# Nanobody variants against a bacterial HEPN domain-containing protein

The target, a HEPN domain-containing protein from bacteria: MQRLLRPRPFALCVIEGGTFHVTSQWVITIAELRAIANARLDDASVLFQNDRLDGAVYLCGYAIELSLKARICTTLGWLGFPVTRSEFENLASFKTHKLDVLLLLSGLEQLIKTKHLEQWSAVSTWDPEARYKSVGHTTSEQAELMLFSTILLSGVI

The starting nanobody, numbered sequentially along its chain: QVQLVESGGGLVQAGGSLRLSCAASGRTDDVFAYGWFRQAPGKEREFVAAIIVIGGITYYADSVKGRFTISRDNAKNTVYLQMNSLKPEDTAVYYCAADLGEGQRFSRAEGYDYWGQGTQVTVSS

Co-folded model of the target and the binder:
Amino acid sequence: MQRLLRPRPFALCVIEGGTFHVTSQWVITIAELRAIANARLDDASVLFQNDRLDGAVYLCGYAIELSLKARICTTLGWLGFPVTRSEFENLASFKTHKLDVLLLLSGLEQLIKTKHLEQWSAVSTWDPEARYKSVGHTTSEQAELMLFSTILLSGVI
Amino acid sequence: QVQLVESGGGLVQAGGSLRLSCAASGRTDDVFAYGWFRQAPGKEREFVAAIIVIGGITYYADSVKGRFTISRDNAKNTVYLQMNSLKPEDTAVYYCAADLGEGQRFSRAEGYDYWGQGTQVTVSS
């Protein structure tokens, strides 16, 4: 199995004029998505332990988003997730930060919402617009709940 | 069915150190996190530290940050609490606990499914 892995670039299949075209482009791979997600979670943990609660919660959301994008790739049999405008052509539904949409596309909605609903509820309202919220808007209880939920969900997704 | 046995408690002078051990046995593969809690006479049980099994991420109560270190030896299924610069207010029964991932917070005793019997730590002035 693993000896079938080759160096990138990955090829994207696109539909153009009713035919499939294979293009050689650098998409972000499942392994890269997982590594970045783990790094954002580690960053969030460091921030939390140093009472940087707003930043901790903010980075937790990206850890979940990236984990969901990696799962979408697994579910759809993709080698990697689109990054550029051309890679998103005809894939507009996948170009989002909405965690509920990404969960649906991942195929894990039933599992997460039946077995991990409380943790999902804690993270699901996360939005990149949090970067505009006032300093100190996050309580210690909110940050702990978000971090706990992110760690647990990251292990399931 | 996780069993937890604490050891390493005792009497120590203020400024001293102790290392507590928590030997885990049974179905330890199911454990999401281990925690240390403590309870002084007449007080509520309070969170001390937690470690997440996958990744080894650690959390500490503010009162022990910089003085206590939680760690885990995966091969021995043993969780440690290294306690340095001990103060009389650290005097308590220390409990090890295991969370199977059904809790909501590392700092809340209600989230932990299995508990040890505790080990006494006494810090004299």

All structures and outcomes here are predictions from a computational model, not experimental observations.

## 1. Q104V/R105P/F106R

What happens when Q104V/R105P/F106R rewrites part of the binder's CDR3? The variant ranks far worse than the start, and the model cannot place it confidently. Originally, Q104 hydrogen-bonds to target E118, R105 forms a salt bridge with target E141, and F106 rests on target F148 while its backbone bonds to target E144. Any of the three changes could be responsible.

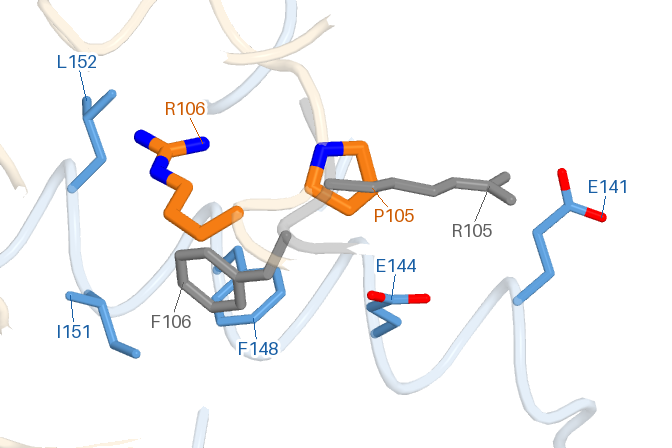
R105P and F106R near target E141, E144 and F148, with old side chains gray, new ones orange and target residues blue. Dashes in these pictures mark polar contacts in a single prediction; only those that persist from model to model count as bonds in the text.

## 2. F32L/I57V/R105K

How does F32L/I57V/R105K fare, with one mutation in each CDR? It is far inferior by the score and has no reliable pose. Lysine keeps the charge at 105, and I57 only grazed target S45. F32, however, lay against target F148, I151 and L152, so losing its ring is a plausible cause, though not one isolated here.

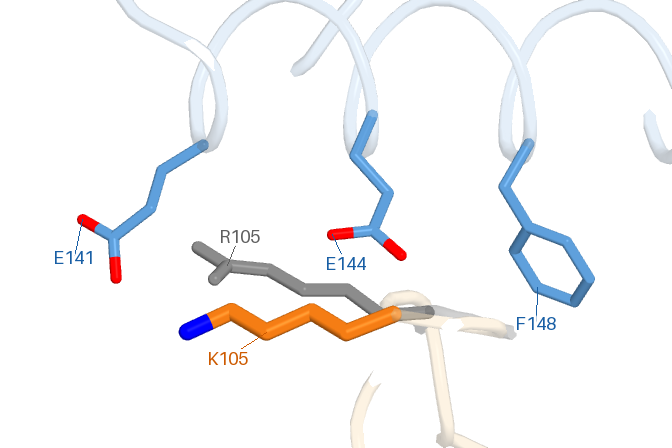
R105K near target E141, E144 and F148.

## 3. I57W/F106P

What does I57W/F106P do to CDR2 and CDR3? The ranking stays about the same, so the start remains the best design so far. W57 reaches target L41, D42 and I151 and hydrogen-bonds to D42. P106 still touches target E144 and F148, but proline has no backbone NH, and the backbone bond to E144 disappears. Gain and loss may cancel.

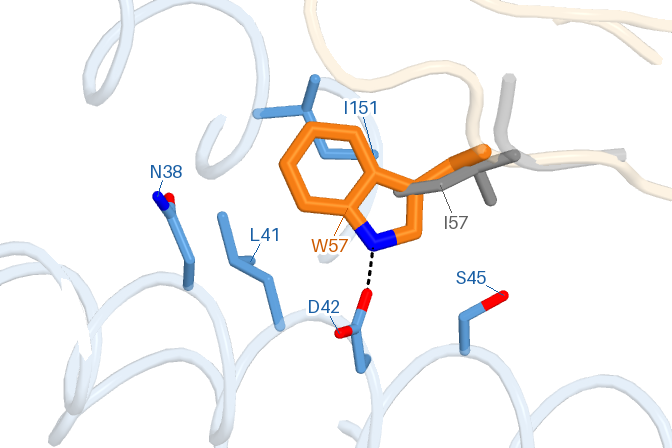
I57W among target L41, D42, S45 and I151.

## 4. Y59Q/R105H/S107N

Where does Y59Q/R105H/S107N place the design? Far below the start, with no dependable binding geometry. The mutations replace CDR2's tyrosine against target F48 and L147, the arginine paired with target E141, and a CDR3 serine that hydrogen-bonds to target E144. Their separate effects cannot be resolved.

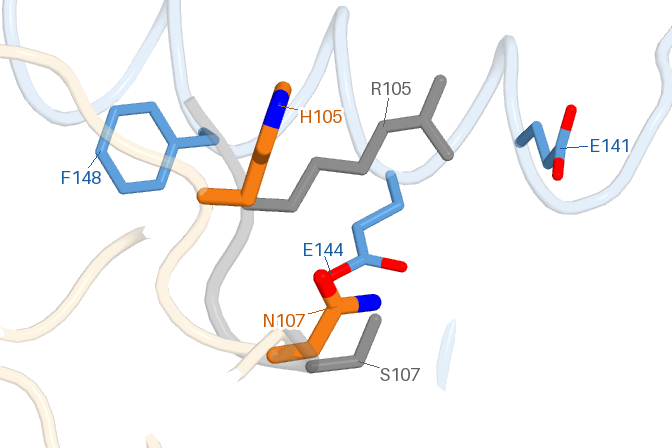
R105H and S107N near target E141, E144 and F148, with the variant overlaid on the earlier pose.

## 5. I52F

What comes of I52F in CDR2? This variant ranks far better and becomes the best design so far. Isoleucine touched only target I151, whereas phenylalanine also reaches target F148. Binder I57 gains contact with target L41, and binder F106 with target F48. The larger ring probably covers this hydrophobic helical surface more fully and helps the other residues settle.

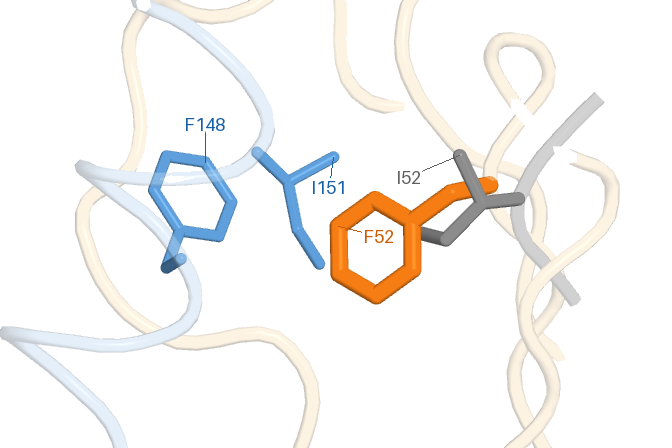
I52F beside target F148 and I151.

## 6. I54V

With F52 in place, what is the effect of I54V in CDR2? The ranking hardly moves, and the mutation is not kept. Isoleucine touched target G155, while valine, one carbon shorter, has no stable partner. That contact apparently contributes little.

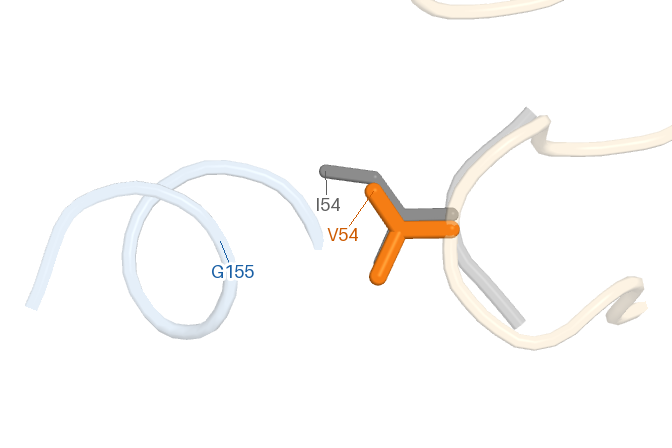
I54V near target G155.

## 7. F32G/I57L/D99L

How does F32G/I57L/D99L compare with the best design so far? It ranks worse. G32 merely brushes target L152, giving up the ring's hold on the hydrophobic patch. L57 trades target L41 for S45, and L99 touches target F148 as aspartate did. Binder R105 also loses its salt bridge. The missing ring is the likeliest cost, but the mutations are not separated.

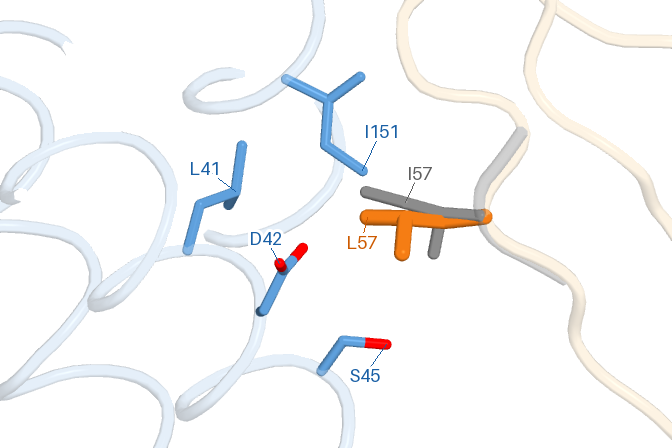
I57L among target L41, D42, S45 and I151.

## 8. I57S/Y59M/R105V

What follows from I57S/Y59M/R105V? The variant is about level by the score and is set aside. S57 gives up packing on target L41 and I151. M59 loses tyrosine's hydrogen bond to target S45, but keeps its packing and adds target Q49. V105 touches target E144 without bridging to E141, which suggests that this salt bridge is dispensable.

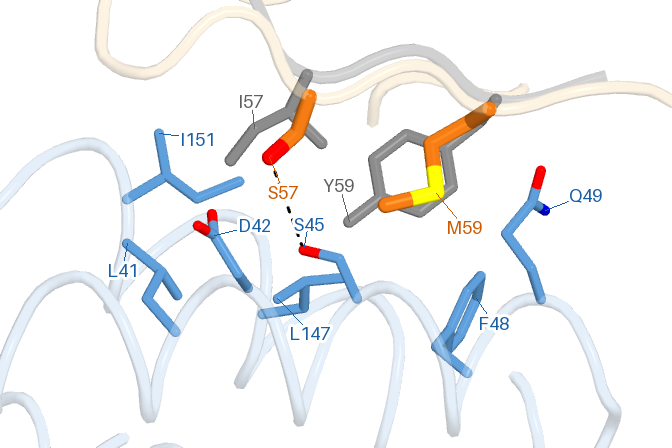
Y59M and I57S near target L41, S45, F48, Q49 and L147.

## 9. F52L/R105D

What is the result of F52L/R105D? It ranks far worse, and its position on the target is uncertain. Leucine removes the ring that spanned target F148 and I151, while aspartate puts a negative charge where arginine met target E141 and E144. Both lost packing and repulsion could contribute.

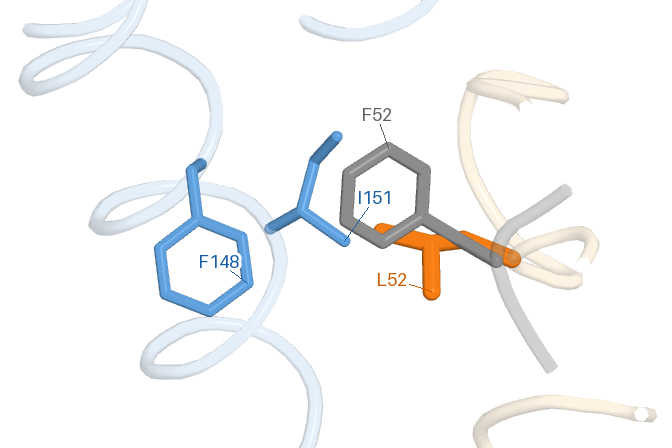
F52L beside target F148 and I151.

## 10. F52L/Y59I

How do the two CDR2 mutations F52L/Y59I perform? The pair is far inferior by the score. L52 retains target I151 but misses F148, and I59 keeps only target F48. Binder F106 also loses packing on target F48 and E144. Because this reverses some of the contacts gained with I52F, position 52 is the stronger suspect, although Y59I may share the cost.

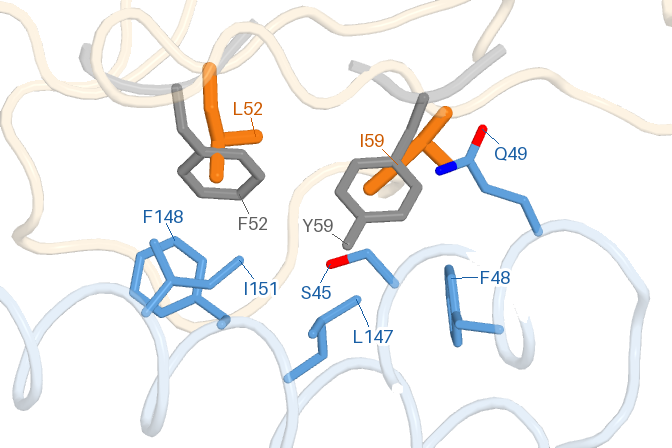
Y59I and F52L near target F48, L147, F148 and I151.

## 11. Q104G

What does removing a CDR3 side chain with Q104G do? It leaves the ranking essentially unchanged and is not carried forward. Glutamine's hydrogen bond to target E118 and packing on L145 give way to glancing contacts, while binder F106 picks up target L147. The glutamine seems to matter little, or else the new packing compensates.

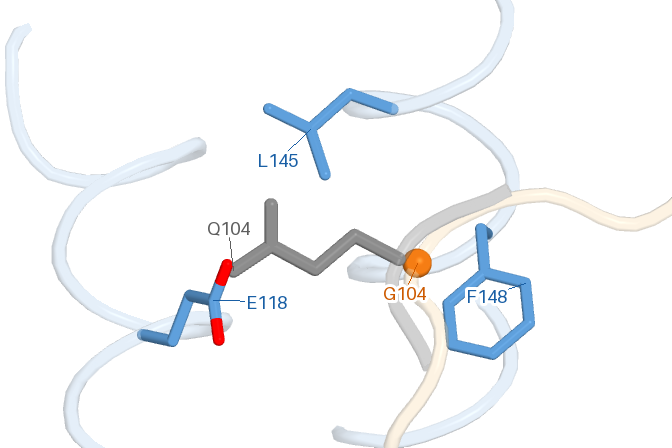
Q104G near target E118, L145 and F148.

## 12. F32L

What about F32L alone, in CDR1? The design ranks far worse. Phenylalanine spanned target F148, I151 and L152, but leucine reaches only L152, and binder Y59 loses its hydrogen bond to target S45. Hydrophobicity alone seems insufficient without the ring's breadth. The contacts do not explain why variant 7, with glycine here, fell less.

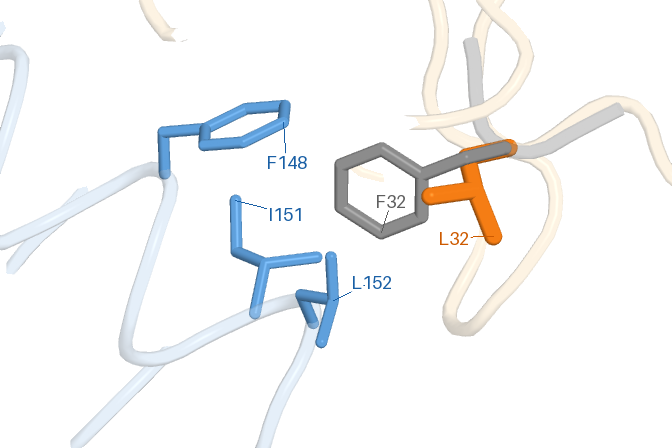
F32L beside target F148, I151 and L152.

## 13. Q104R

How does Q104R in CDR3 affect the ranking? There is no clear difference, so the I52F design stays. Arginine turns the hydrogen bond with target E118 into a salt bridge but loses contact with target L145. The charges match, yet the cost of shedding water and fixing a flexible side chain may offset the attraction.

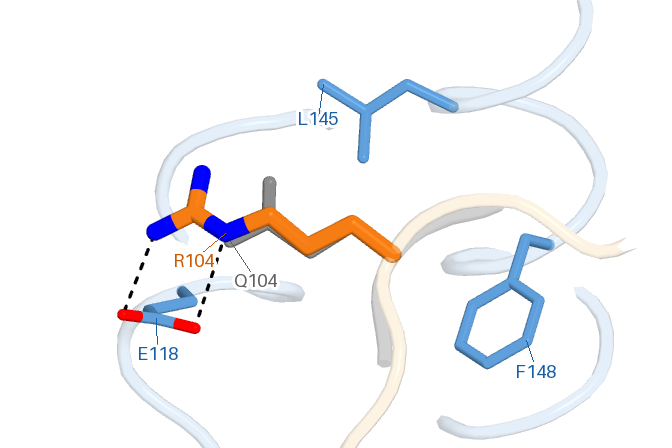
Q104R near target E118, L145 and F148.

## 14. Y59F/F106H

What happens when Y59F/F106H exchanges two rings? The variant ranks far worse. F59 spreads over more of the target but lacks the hydroxyl that bonded to target S45. H106 keeps only target F148, losing F48 and the backbone bond to E144, and binder F32 slips off F148. The smaller, more polar histidine may unsettle the hydrophobic cluster, though neither mutation is isolated.

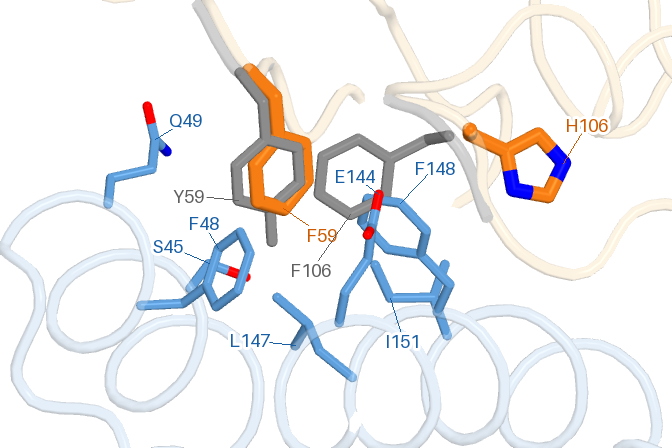
Y59F and F106H near target S45, F48, E144 and F148.

## 15. G103M/R105W

How does CDR3 respond to G103M/R105W? The result is inferior by the score. M103 only skims target F148, while W105 lies against target E141 and E144 without a salt bridge. Variant 8 lost that bridge with no net penalty, so awkward bulk or the loss of glycine's flexibility may be the better explanation.

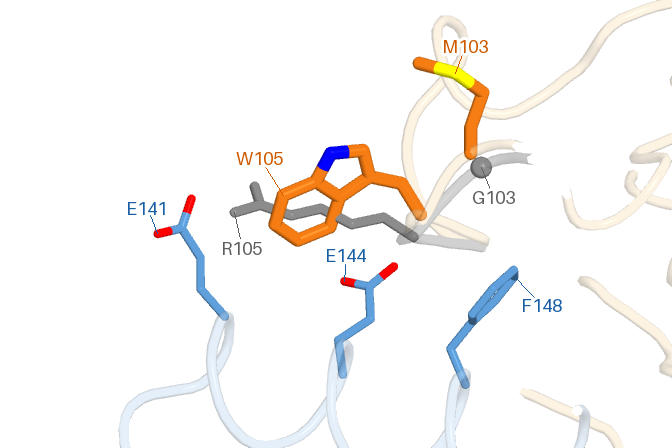
R105W and G103M near target E141, E144 and F148.

## 16. F52P/R105Y/S107A

Where does F52P/R105Y/S107A rank? It comes out far worse, without a trustworthy pose. Proline removes the aromatic side chain facing target F148 and I151 and constrains CDR2. Tyrosine drops the charge beside target E141, and alanine lacks serine's hydroxyl for bonding to target E144. These losses may compound one another.

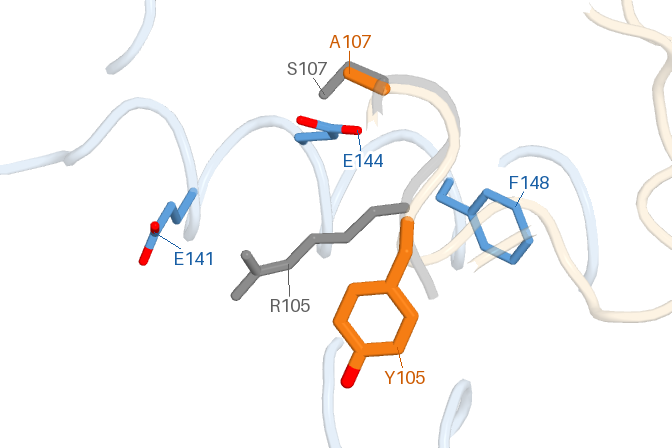
R105Y and S107A near target E141, E144 and F148, with the variant overlaid on the earlier pose.

## 17. Y59V/R105N

What do the smaller side chains of Y59V/R105N bring? The variant ranks better, and both mutations join F52 in the best design so far. V59 touches target F48 and Q49, giving up S45 and L147, and N105 touches only target E144. Meanwhile, binder G103 gains a backbone hydrogen bond to target Q119. Less bulk may let the loops seat differently, but the contacts do not show which mutation helps.

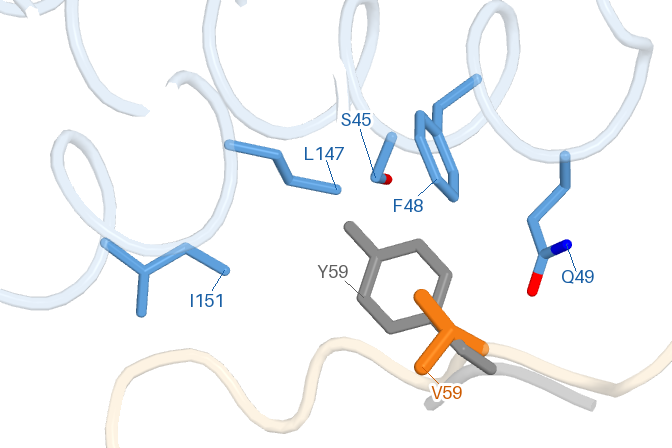
Y59V near target S45, F48, Q49 and L147.

## 18. I54S/E102R/Q104R

On that background, how does I54S/E102R/Q104R do? It is superior by the score, and all three mutations are kept. S54 leaves target G155 and grazes I151. R102 replaces a glutamate that had no steady partner and lightly touches target E118 and Q119. R104 forms a salt bridge with E118 while retaining target L145, and binder D99 gains packing on target F148. Q104R alone made no difference earlier, so the gain may depend on the new background or on a more positive loop facing E118.

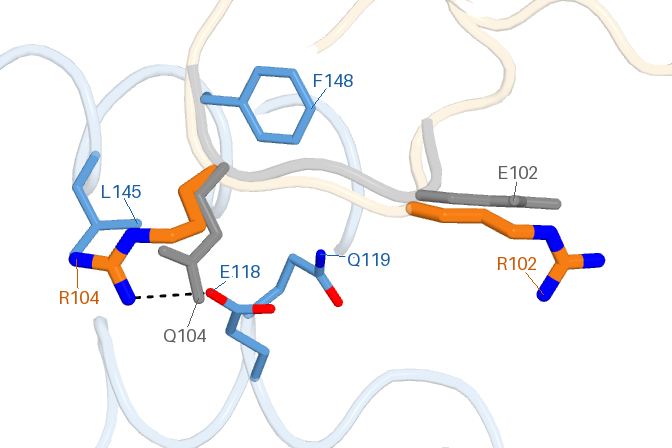
Q104R and E102R near target E118, Q119, L145 and F148.

## What this target wants from a binder

Variant 18 is the best overall. It carries I52F/I54S/Y59V/E102R/Q104R/R105N, ranks far better than the start and has a confidently predicted interface.

Its sequence: QVQLVESGGGLVQAGGSLRLSCAASGRTDDVFAYGWFRQAPGKEREFVAAIFVSGGITVYADSVKGRFTISRDNAKNTVYLQMNSLKPEDTAVYYCAADLGRGRNFSRAEGYDYWGQGTQVTVSS

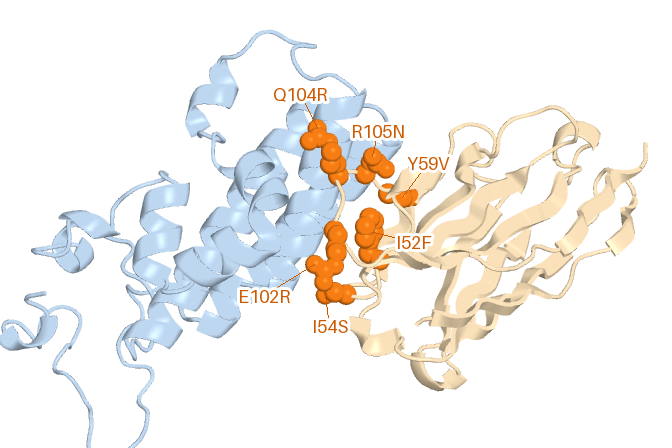
The final complex, with the target pale blue, the binder pale orange and side chains that differ from the start as orange spheres.

The predictions favor aromatic cover for the target's hydrophobic helical surface of F48, F148, I151 and L152. Phenylalanines at binder positions 32 and 52 have the firmest support, each from a single mutation. Binder F106 adds packing on target F48 and F148, although proline is tolerated there alongside I57W.

Around this core, the predictions favor keeping the hydrogen bonds from binder F106 and S107 to target E144, and from binder G103 to target Q119. Arginines at binder 102 and 104 suit the area around target E118, and compact V59 and N105 do well as a pair, though each of these benefits appears only in combination. Binder positions 54 and 57 seem permissive, and the salt bridge to target E141 is unnecessary.

The clearest thing to avoid is shrinking the rings at binder 32 or 52, since every variant that does so ranks worse. Histidine or arginine at 106, aspartate at 105, and replacements for G103 or S107 also warrant caution, although they appear only alongside other mutations.